The target is an ATP-binding protein from Chromatiaceae, or possibly one domain of it. The site is a mostly helical surface that mixes hydrophobic and charged side chains, with a few loop residues contributing.

Target sequence: MTTSATTLTLESDLRKLADLQCSVDALCRDAGCDDSGTFQLTLVVIEAVTNCIKHGYRGEPGHLITIDWNRTDDCIEIEIRDRGIPLPADVLSRTTMPPPEAEGGRGWPMILAWTDSARIARIGDENVLNLTRRCQ

Starting minibinder, which meets the site with two helices: DLARFLWNMLFLIPRFLEIVADMLEGVRKYEEDDDDPDEVEKQYRAIERLIRRFFRYLRKQFRKFIRRIRRRRRRRR

Modelled complex:
């Protein structure tokens, strides 16, 4: 059984996305993902973090986003947390995704297509996105 | 699979362009706040590498799609 855990912390700033891209790419390659899987997961994480910046924090810099990267054998679990504004109450009371043209909702098809599971929750004051994918 | 290929072509390209636009906006703000041109250039090169990887990814998906069509045609004969 091979396990590893890494925590990335970044500010809510679009300036950090290029560095984030490089960090996630390295983590995927260290986990043994092929080139296509590495590209897919890198874009998934960038999209999720961009949602934290633009929607959770409304573009305001200086806030915290935490990414927990966990590997167990060939399964990768990614947990992305922010303390931004919660999802609208009616979104949590509905079981439907936002329309494709809605801000912040356009990335969900890509995230869902390129992960084995994706779940969103509000836990206390944190928005929590949990993603899993088998890397092969 | 035709549905997967169409998804990649019709929906992924706009999403990738928006990701690149967000990253470019980040570098532009960095330029405004920082006078380190070497770091700015490194940021632009990171984006360029991502764009090249995107085209490589699309090429691989197209090759897979073509190979699948050719295998179906052989089996139907």
């Amino acid at each position: 059984m091979t396990t590893s855990a890494t925590t990335l912390t970044l500010e809510s700033d679009l300036r950090k996305l290029a560095d984030l891209q490089c960090s996630v790419d390295a983590l995927c390659r260290d986990a043994g993902c092929d080139d296509s899987g590495t590209f897919q997961l890198t874009l998934v994480v960038i999209e999720a973090v961009t949602n934290c910046i633009k929607h959770g924090y409304r573009g305001e810099p200086g806030h915290l986003i935490t990414i927990d990267w966990n590997r167990t054998d060939d399964c990768i679990e990614i947990e992305i947390r922010d303390r931004g504004i919660p999802l609208p109450a009616d979104v949590l009371s509905r079981t439907t995704m936002p329309p494709p043209e809605a801000e912040g909702g356009r990335g969900w098809p890509m995230i869902l297509a390129w992960t084995d599971s994706a779940r969103i929750a509000r836990i206390g004051d944190e928005n929590v996105l949990n993603l899993t994918r088998r890397c092969q | 699979d035709l549905a997967r290929f169409l998804w990649n072509m019709l929906f992924l390209i706009p999403r990738f362009l928006e990701i690149v636009a967000d990253m470019l906006e980040g570098v532009r703000k960095y330029e405004e706040d920082d006078d380190d041109p070497d770091e700015v250039e490194k940021q632009y090169r990171a984006i360029e590498r991502l764009i090249r990887r995107f085209f490589r990814y699309l090429r691989k998906q197209f090759r897979k799609f073509i190979r699948r069509i050719r295998r179906r045609r052989r089996r139907r004969r």

Every structure and binding effect here is a computer prediction, not a measurement. Each candidate is compared with the parent, the best design so far. Mutations are always in the binder, and the residues they touch are the target's.

The first candidate is R15Y/M23Q/L50A/Y57K. Binder R15 pairs with target E47, M23 rests on L17 and A18, and L50 and Y57 both cover F39. The modelled interface deteriorates sharply. No reliable pose emerges, perhaps because so much nonpolar contact is removed at once.

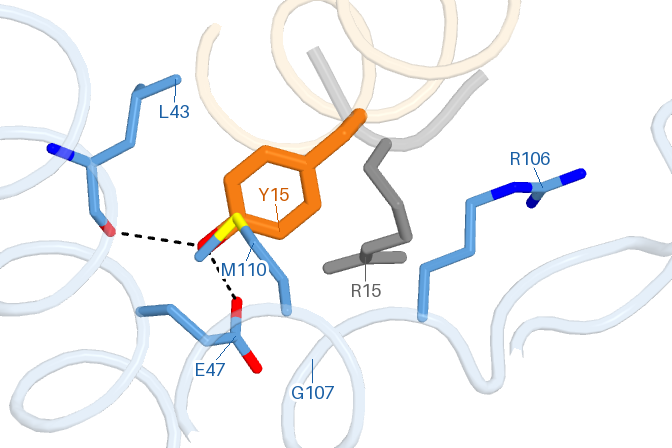
R15Y beside target E47 and R106, with the old side chain gray, the new one orange and target residues blue. Here and below, any dashes link polar atoms that lie close in one sampled model; some don't hold up in repeat predictions, and the text doesn't count them.

In F11Y/I19R/D33E, binder F11 has no steady partner, I19 lies against target L43, and D33 pairs with target R15. The modelled interface improves, and this becomes the parent. Y11 packs on the target's R106, P109 and M110 and hydrogen-bonds to the backbone there. R19 lies along I46 and T50 and takes over the E47 salt bridge from binder R15, while E33 keeps its pairing. Both Y11 and R19 combine packing with a polar bond, so either could explain the gain.

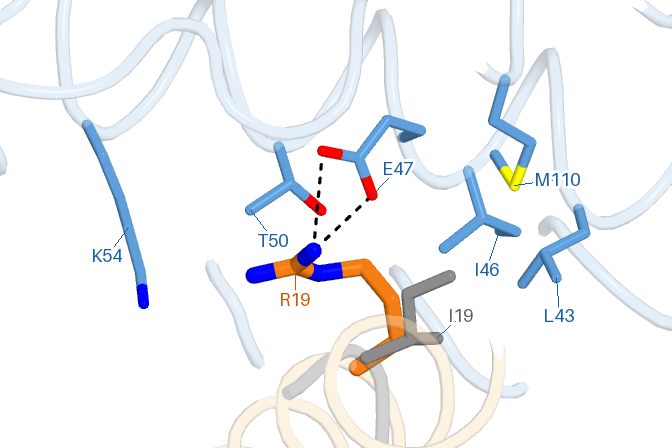
I19R with target I46, E47 and T50.

F16Y/R19M/E33Y alters both of those salt-bridging residues and binder F16, which sits on target F39 and L43. A large deterioration follows in the model. Both bridges vanish and Y16 loses F39, suggesting that a hydroxyl suits this greasy patch poorly.

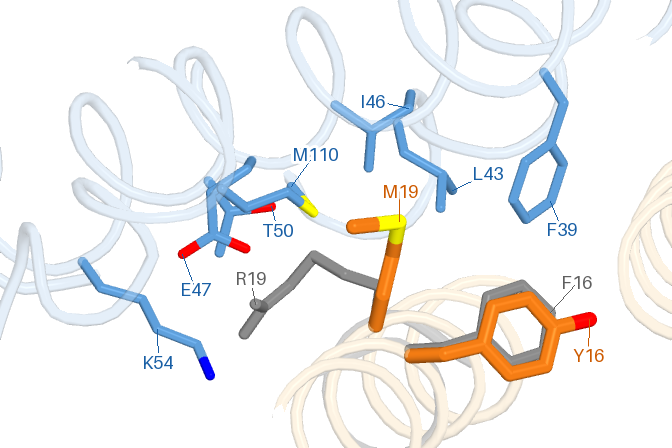
R19M and F16Y with target F39, L43 and E47.

Next comes R15E/F54Y/Y57F. Binder R15 leans on target R106, F54 on F39, and Y57 hydrogen-bonds to Q40. The modelled interface deteriorates. F57 keeps its packing but cannot make that bond, E15 sits near the like-charged E47, and Y11 loses some contacts; any of these may contribute.

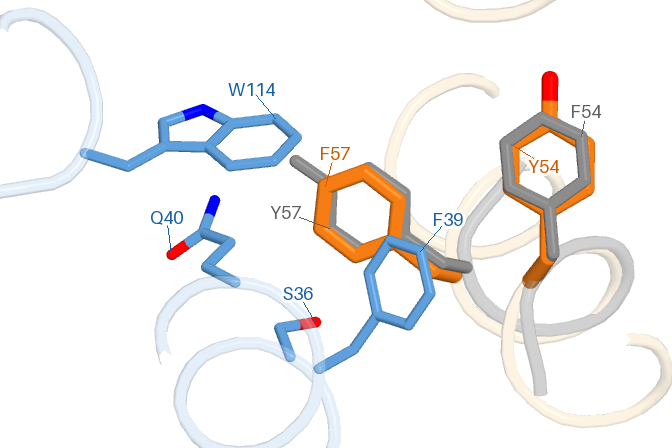
Y57F and F54Y with target F39, Q40 and W114.

E39W/Q43H/R56F replaces binder E39, near target D19, Q43, which grazes A18 and D19, and R56, near R29. Again the modelled interface deteriorates. H43 hydrogen-bonds to D19 and two like-charge pairs disappear, but the new aromatic rings at 39 and 56 find little to touch and may be left exposed.

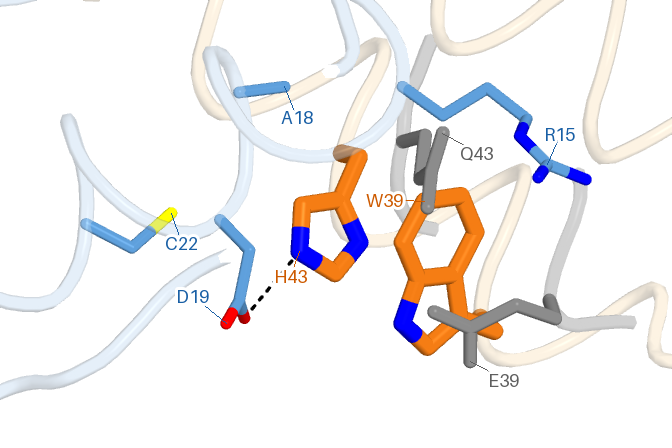
Q43H and E39W with target R15, A18 and D19.

With E33T/E39D/F54W, the affected contacts are those with target R15, D19 and F39, respectively. The modelled interface holds steady. W54 still covers F39, and T33 gives up the salt bridge, which therefore looks dispensable.

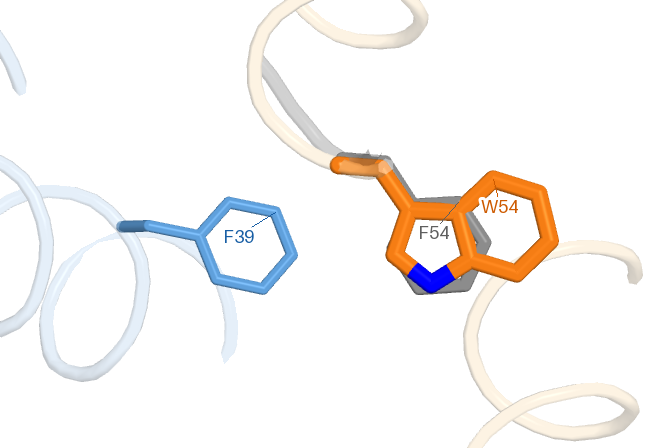
F54W with target F39.

E18S/R19Y/E25L/E39D changes binder E18 and R19, paired with target R106 and E47, along with E25 on L14 and E39 near D19. The result is a deterioration of the modelled interface. Y19 packs broadly and hydrogen-bonds to E47, but S18 touches nothing steadily. Losing both residues' salt bridges is a plausible cost, even though binder R15 regains E47.

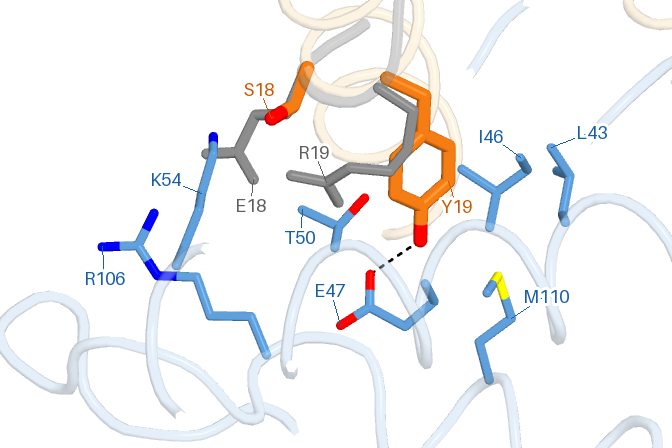
R19Y and E18S with target E47 and R106.

In R19K/M23Q/E33T/R49K, binder R19 and E33 hold their salt bridges, M23 contacts target L17, Q21 and I46, and R49 grazes C22. Little changes in the modelled interface. K19 preserves the E47 bridge, Q23 hydrogen-bonds to Q21, and K49 pairs with D25. Lysine appears able to stand in for arginine at 19.

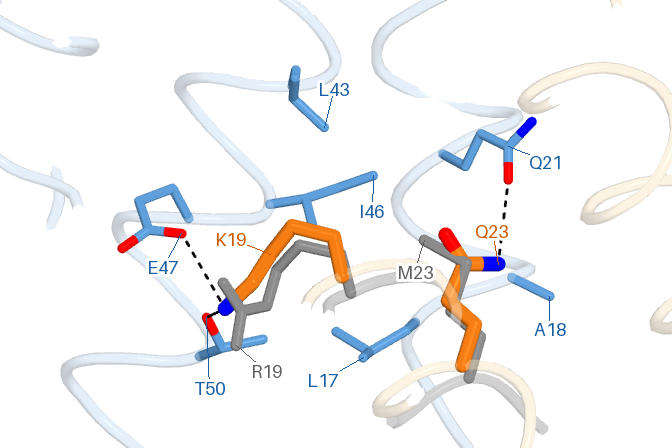
R19K and M23Q with target Q21, I46 and E47.

W7R/R15A/L17R/L58M involves binder W7, on target M97, binder R15, on R106, and two leucines without steady partners. The modelled interface deteriorates. R7 loses M97, and Y11 trades R106 and P109 for P99 and P100, so disturbed packing in this region may be responsible.

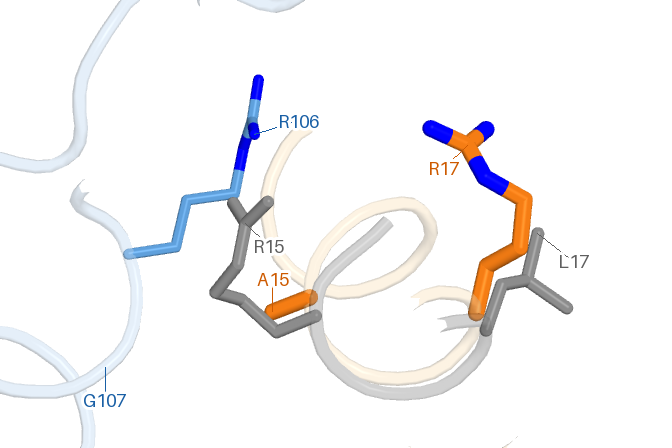
R15A and L17R with target R106 and G107.

Before L12T/F16S/E25D/A46W, binder L12 touches target W114, F16 covers F39 and L43, E25 meets L14, and the backbone of A46 bonds to Q21. Here the modelled interface deteriorates greatly. W46 gains packing on A18, D19 and C22, but D25 loses L14 and S16 hardly reaches the hydrophobic patch, probably leaving a gap.

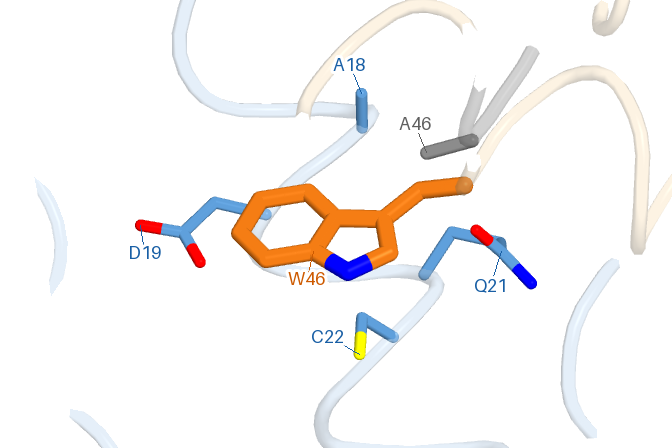
A46W with target A18, D19 and C22.

F16Q/R19H/G26Q/F54Y changes binder F16 and F54, both on target F39, R19 at E47, and G26, which skims L14 and R15. The deterioration in the model is severe. With no dependable pose, one can only suspect the added polarity around F39 and the lost charge at 19.

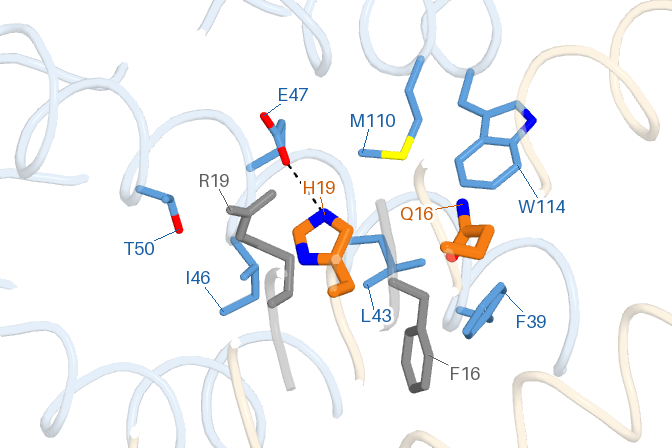
R19H and F16Q with target F39, L43 and E47.

F16M/R19D/Q43W/I47M revisits the contacts with target F39 and E47, and changes binder Q43 and I47, both lightly touching A18. The modelled interface deteriorates badly, again without a trustworthy pose. An aspartate facing E47 would be expected to repel it, though the other mutations may share the blame.

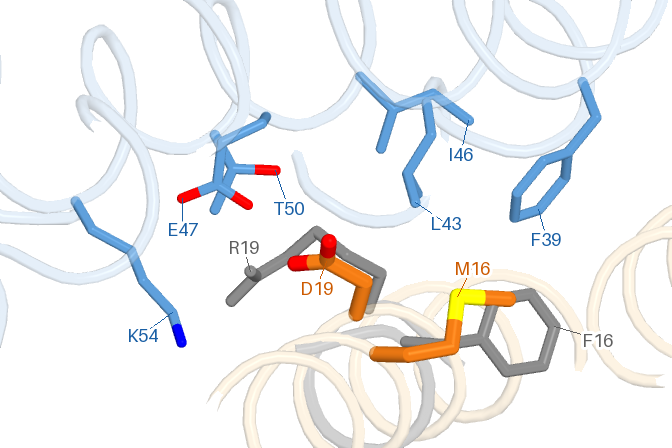
R19D and F16M with target F39, L43 and E47.

In R15D/E33A/R53K, binder R15 lies on target R106, E33 pairs with target R15, and R53 pairs with D25. The modelled interface is essentially unchanged. K53 keeps its bridge and A33 loses contact. D15 is tolerated near E47, so charge repulsion alone is an unlikely explanation for the earlier result with R15E.

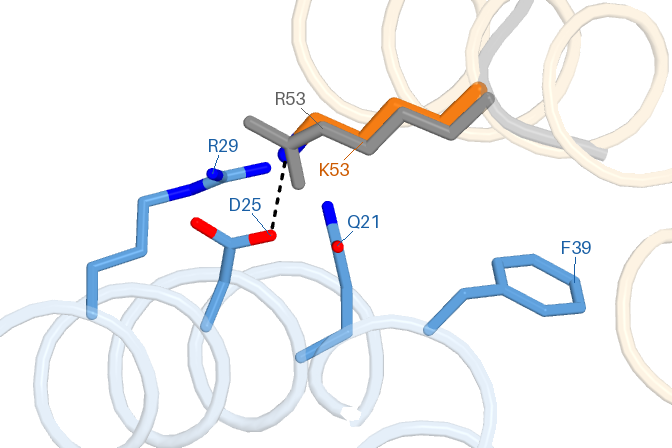
R53K with target D25 and R29.

E25I/D34E/R53Y replaces binder E25, on target L14, the unengaged D34, and R53, between D25 and R29. The modelled interface stays level. I25 keeps L14, while Y53 swaps the salt bridge for packing on F39 and a hydrogen bond to R29, apparently an even trade. Binder Y57 also loses its Q40 bond, so that bond seems not to be essential.

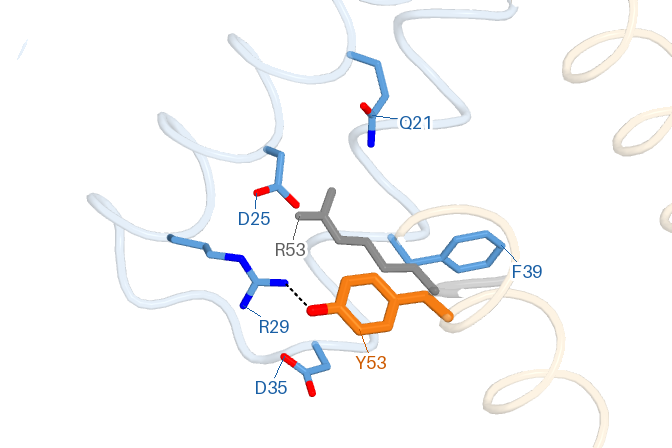
R53Y with target D25, R29 and F39.

Y11L/E39N/Q43Y/A46Q alters binder Y11, set against target R106, P109 and M110, and three residues near D19 and Q21. The modelled interface deteriorates steeply. Y43 and Q46 add contacts, but L11 makes no steady ones, which points to the missing ring and hydroxyl as the likely cause.

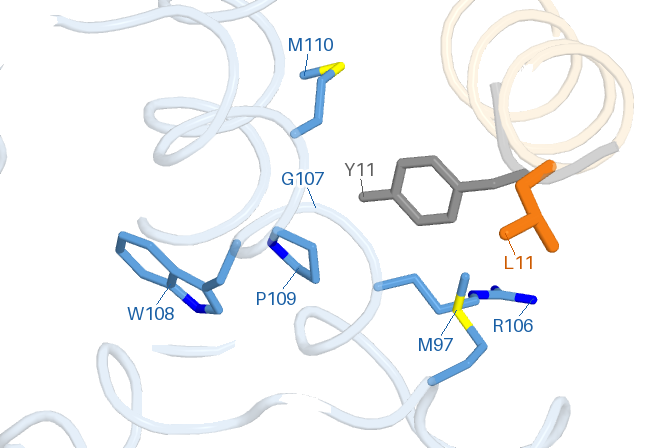
Y11L with target R106, P109 and M110.

In P14R/A46T/R53M/R56K, binder P14 has no steady contact, A46 bonds to target Q21, R53 pairs with D25, and both arginines lie near R29. The modelled interface improves, giving a new parent. M53 packs on T38 and F39, K56 pairs with D35, and binder R15 regains E47. Less positive charge near target R29 may help, as may removing a proline from a helix, although R14 now sits near R106.

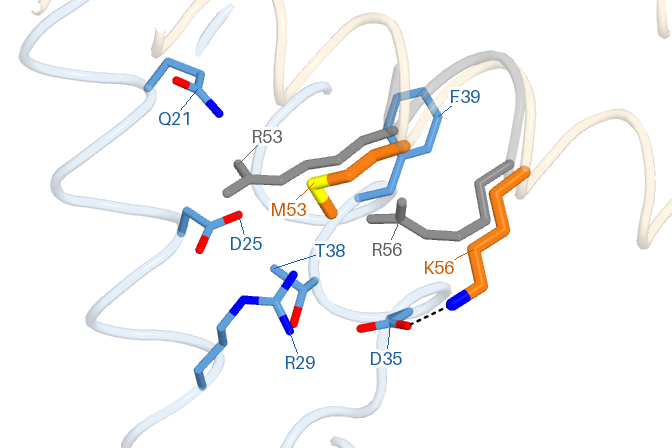
R53M and R56K with target R29, D35, T38 and F39.

R19Q/M23Q/G26I/K60S changes binder R19 at target E47, M23 on L17 and A18, G26 beside L14, and K60, bonded to S36. There is a large deterioration in the modelled interface. I26 gains packing, but Q23 and S60 make only glancing contact and Q19 retains just I46. Since M23Q was tolerated earlier, the lost E47 bridge is a stronger suspect.

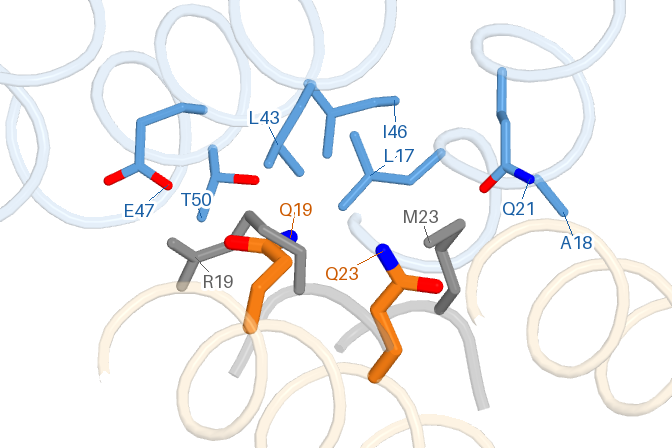
R19Q and M23Q with target L17, I46 and E47.

In L10E/Y30L/V40A, only binder Y30 has a steady partner, target R15. The modelled interface is about the same. L30 merely brushes that arginine and the other two remain unengaged, suggesting that these positions contribute little.

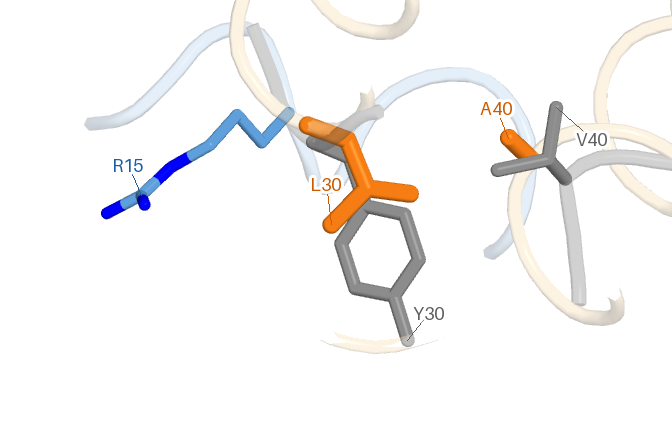
Y30L and V40A with target R15.

The best design carries F11Y/I19R/D33E and P14R/A46T/R53M/R56K. Its modelled interface is confidently predicted and greatly improved over the start.

Final sequence: DLARFLWNMLYLIRRFLERVADMLEGVRKYEEEDDDPDEVEKQYRTIERLIRMFFKYLRKQFRKFIRRIRRRRRRRR

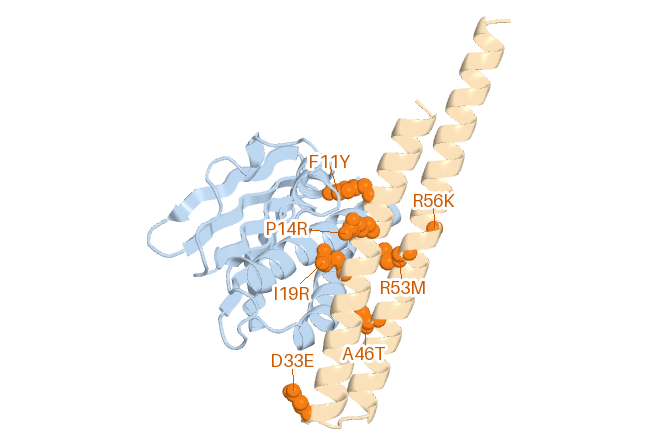
The final complex, with the target pale blue, the binder pale orange and the side chains that differ from the start as orange spheres.

Because mutations always came in groups, each position's role is an inference. The predictions favor three anchors on the binder: tyrosine at 11, packing around target P109 and M110 and bonding to the nearby backbone; phenylalanine at 16, on F39 and L43; and arginine or lysine at 19, long enough to cross I46 and pair with E47. Around target F39 and W114 they favor a largely nonpolar cover from binder L12, L50, M53, an aromatic at 54 and Y57, with K56 reaching target D35 alongside. Binder positions 30, 33 and 53 accept varied side chains. The predictions disfavor shrinking 11, replacing F16 or removing the positive charge at 19, and bulky additions near target A18 and D19 do not appear to make up for a lost anchor.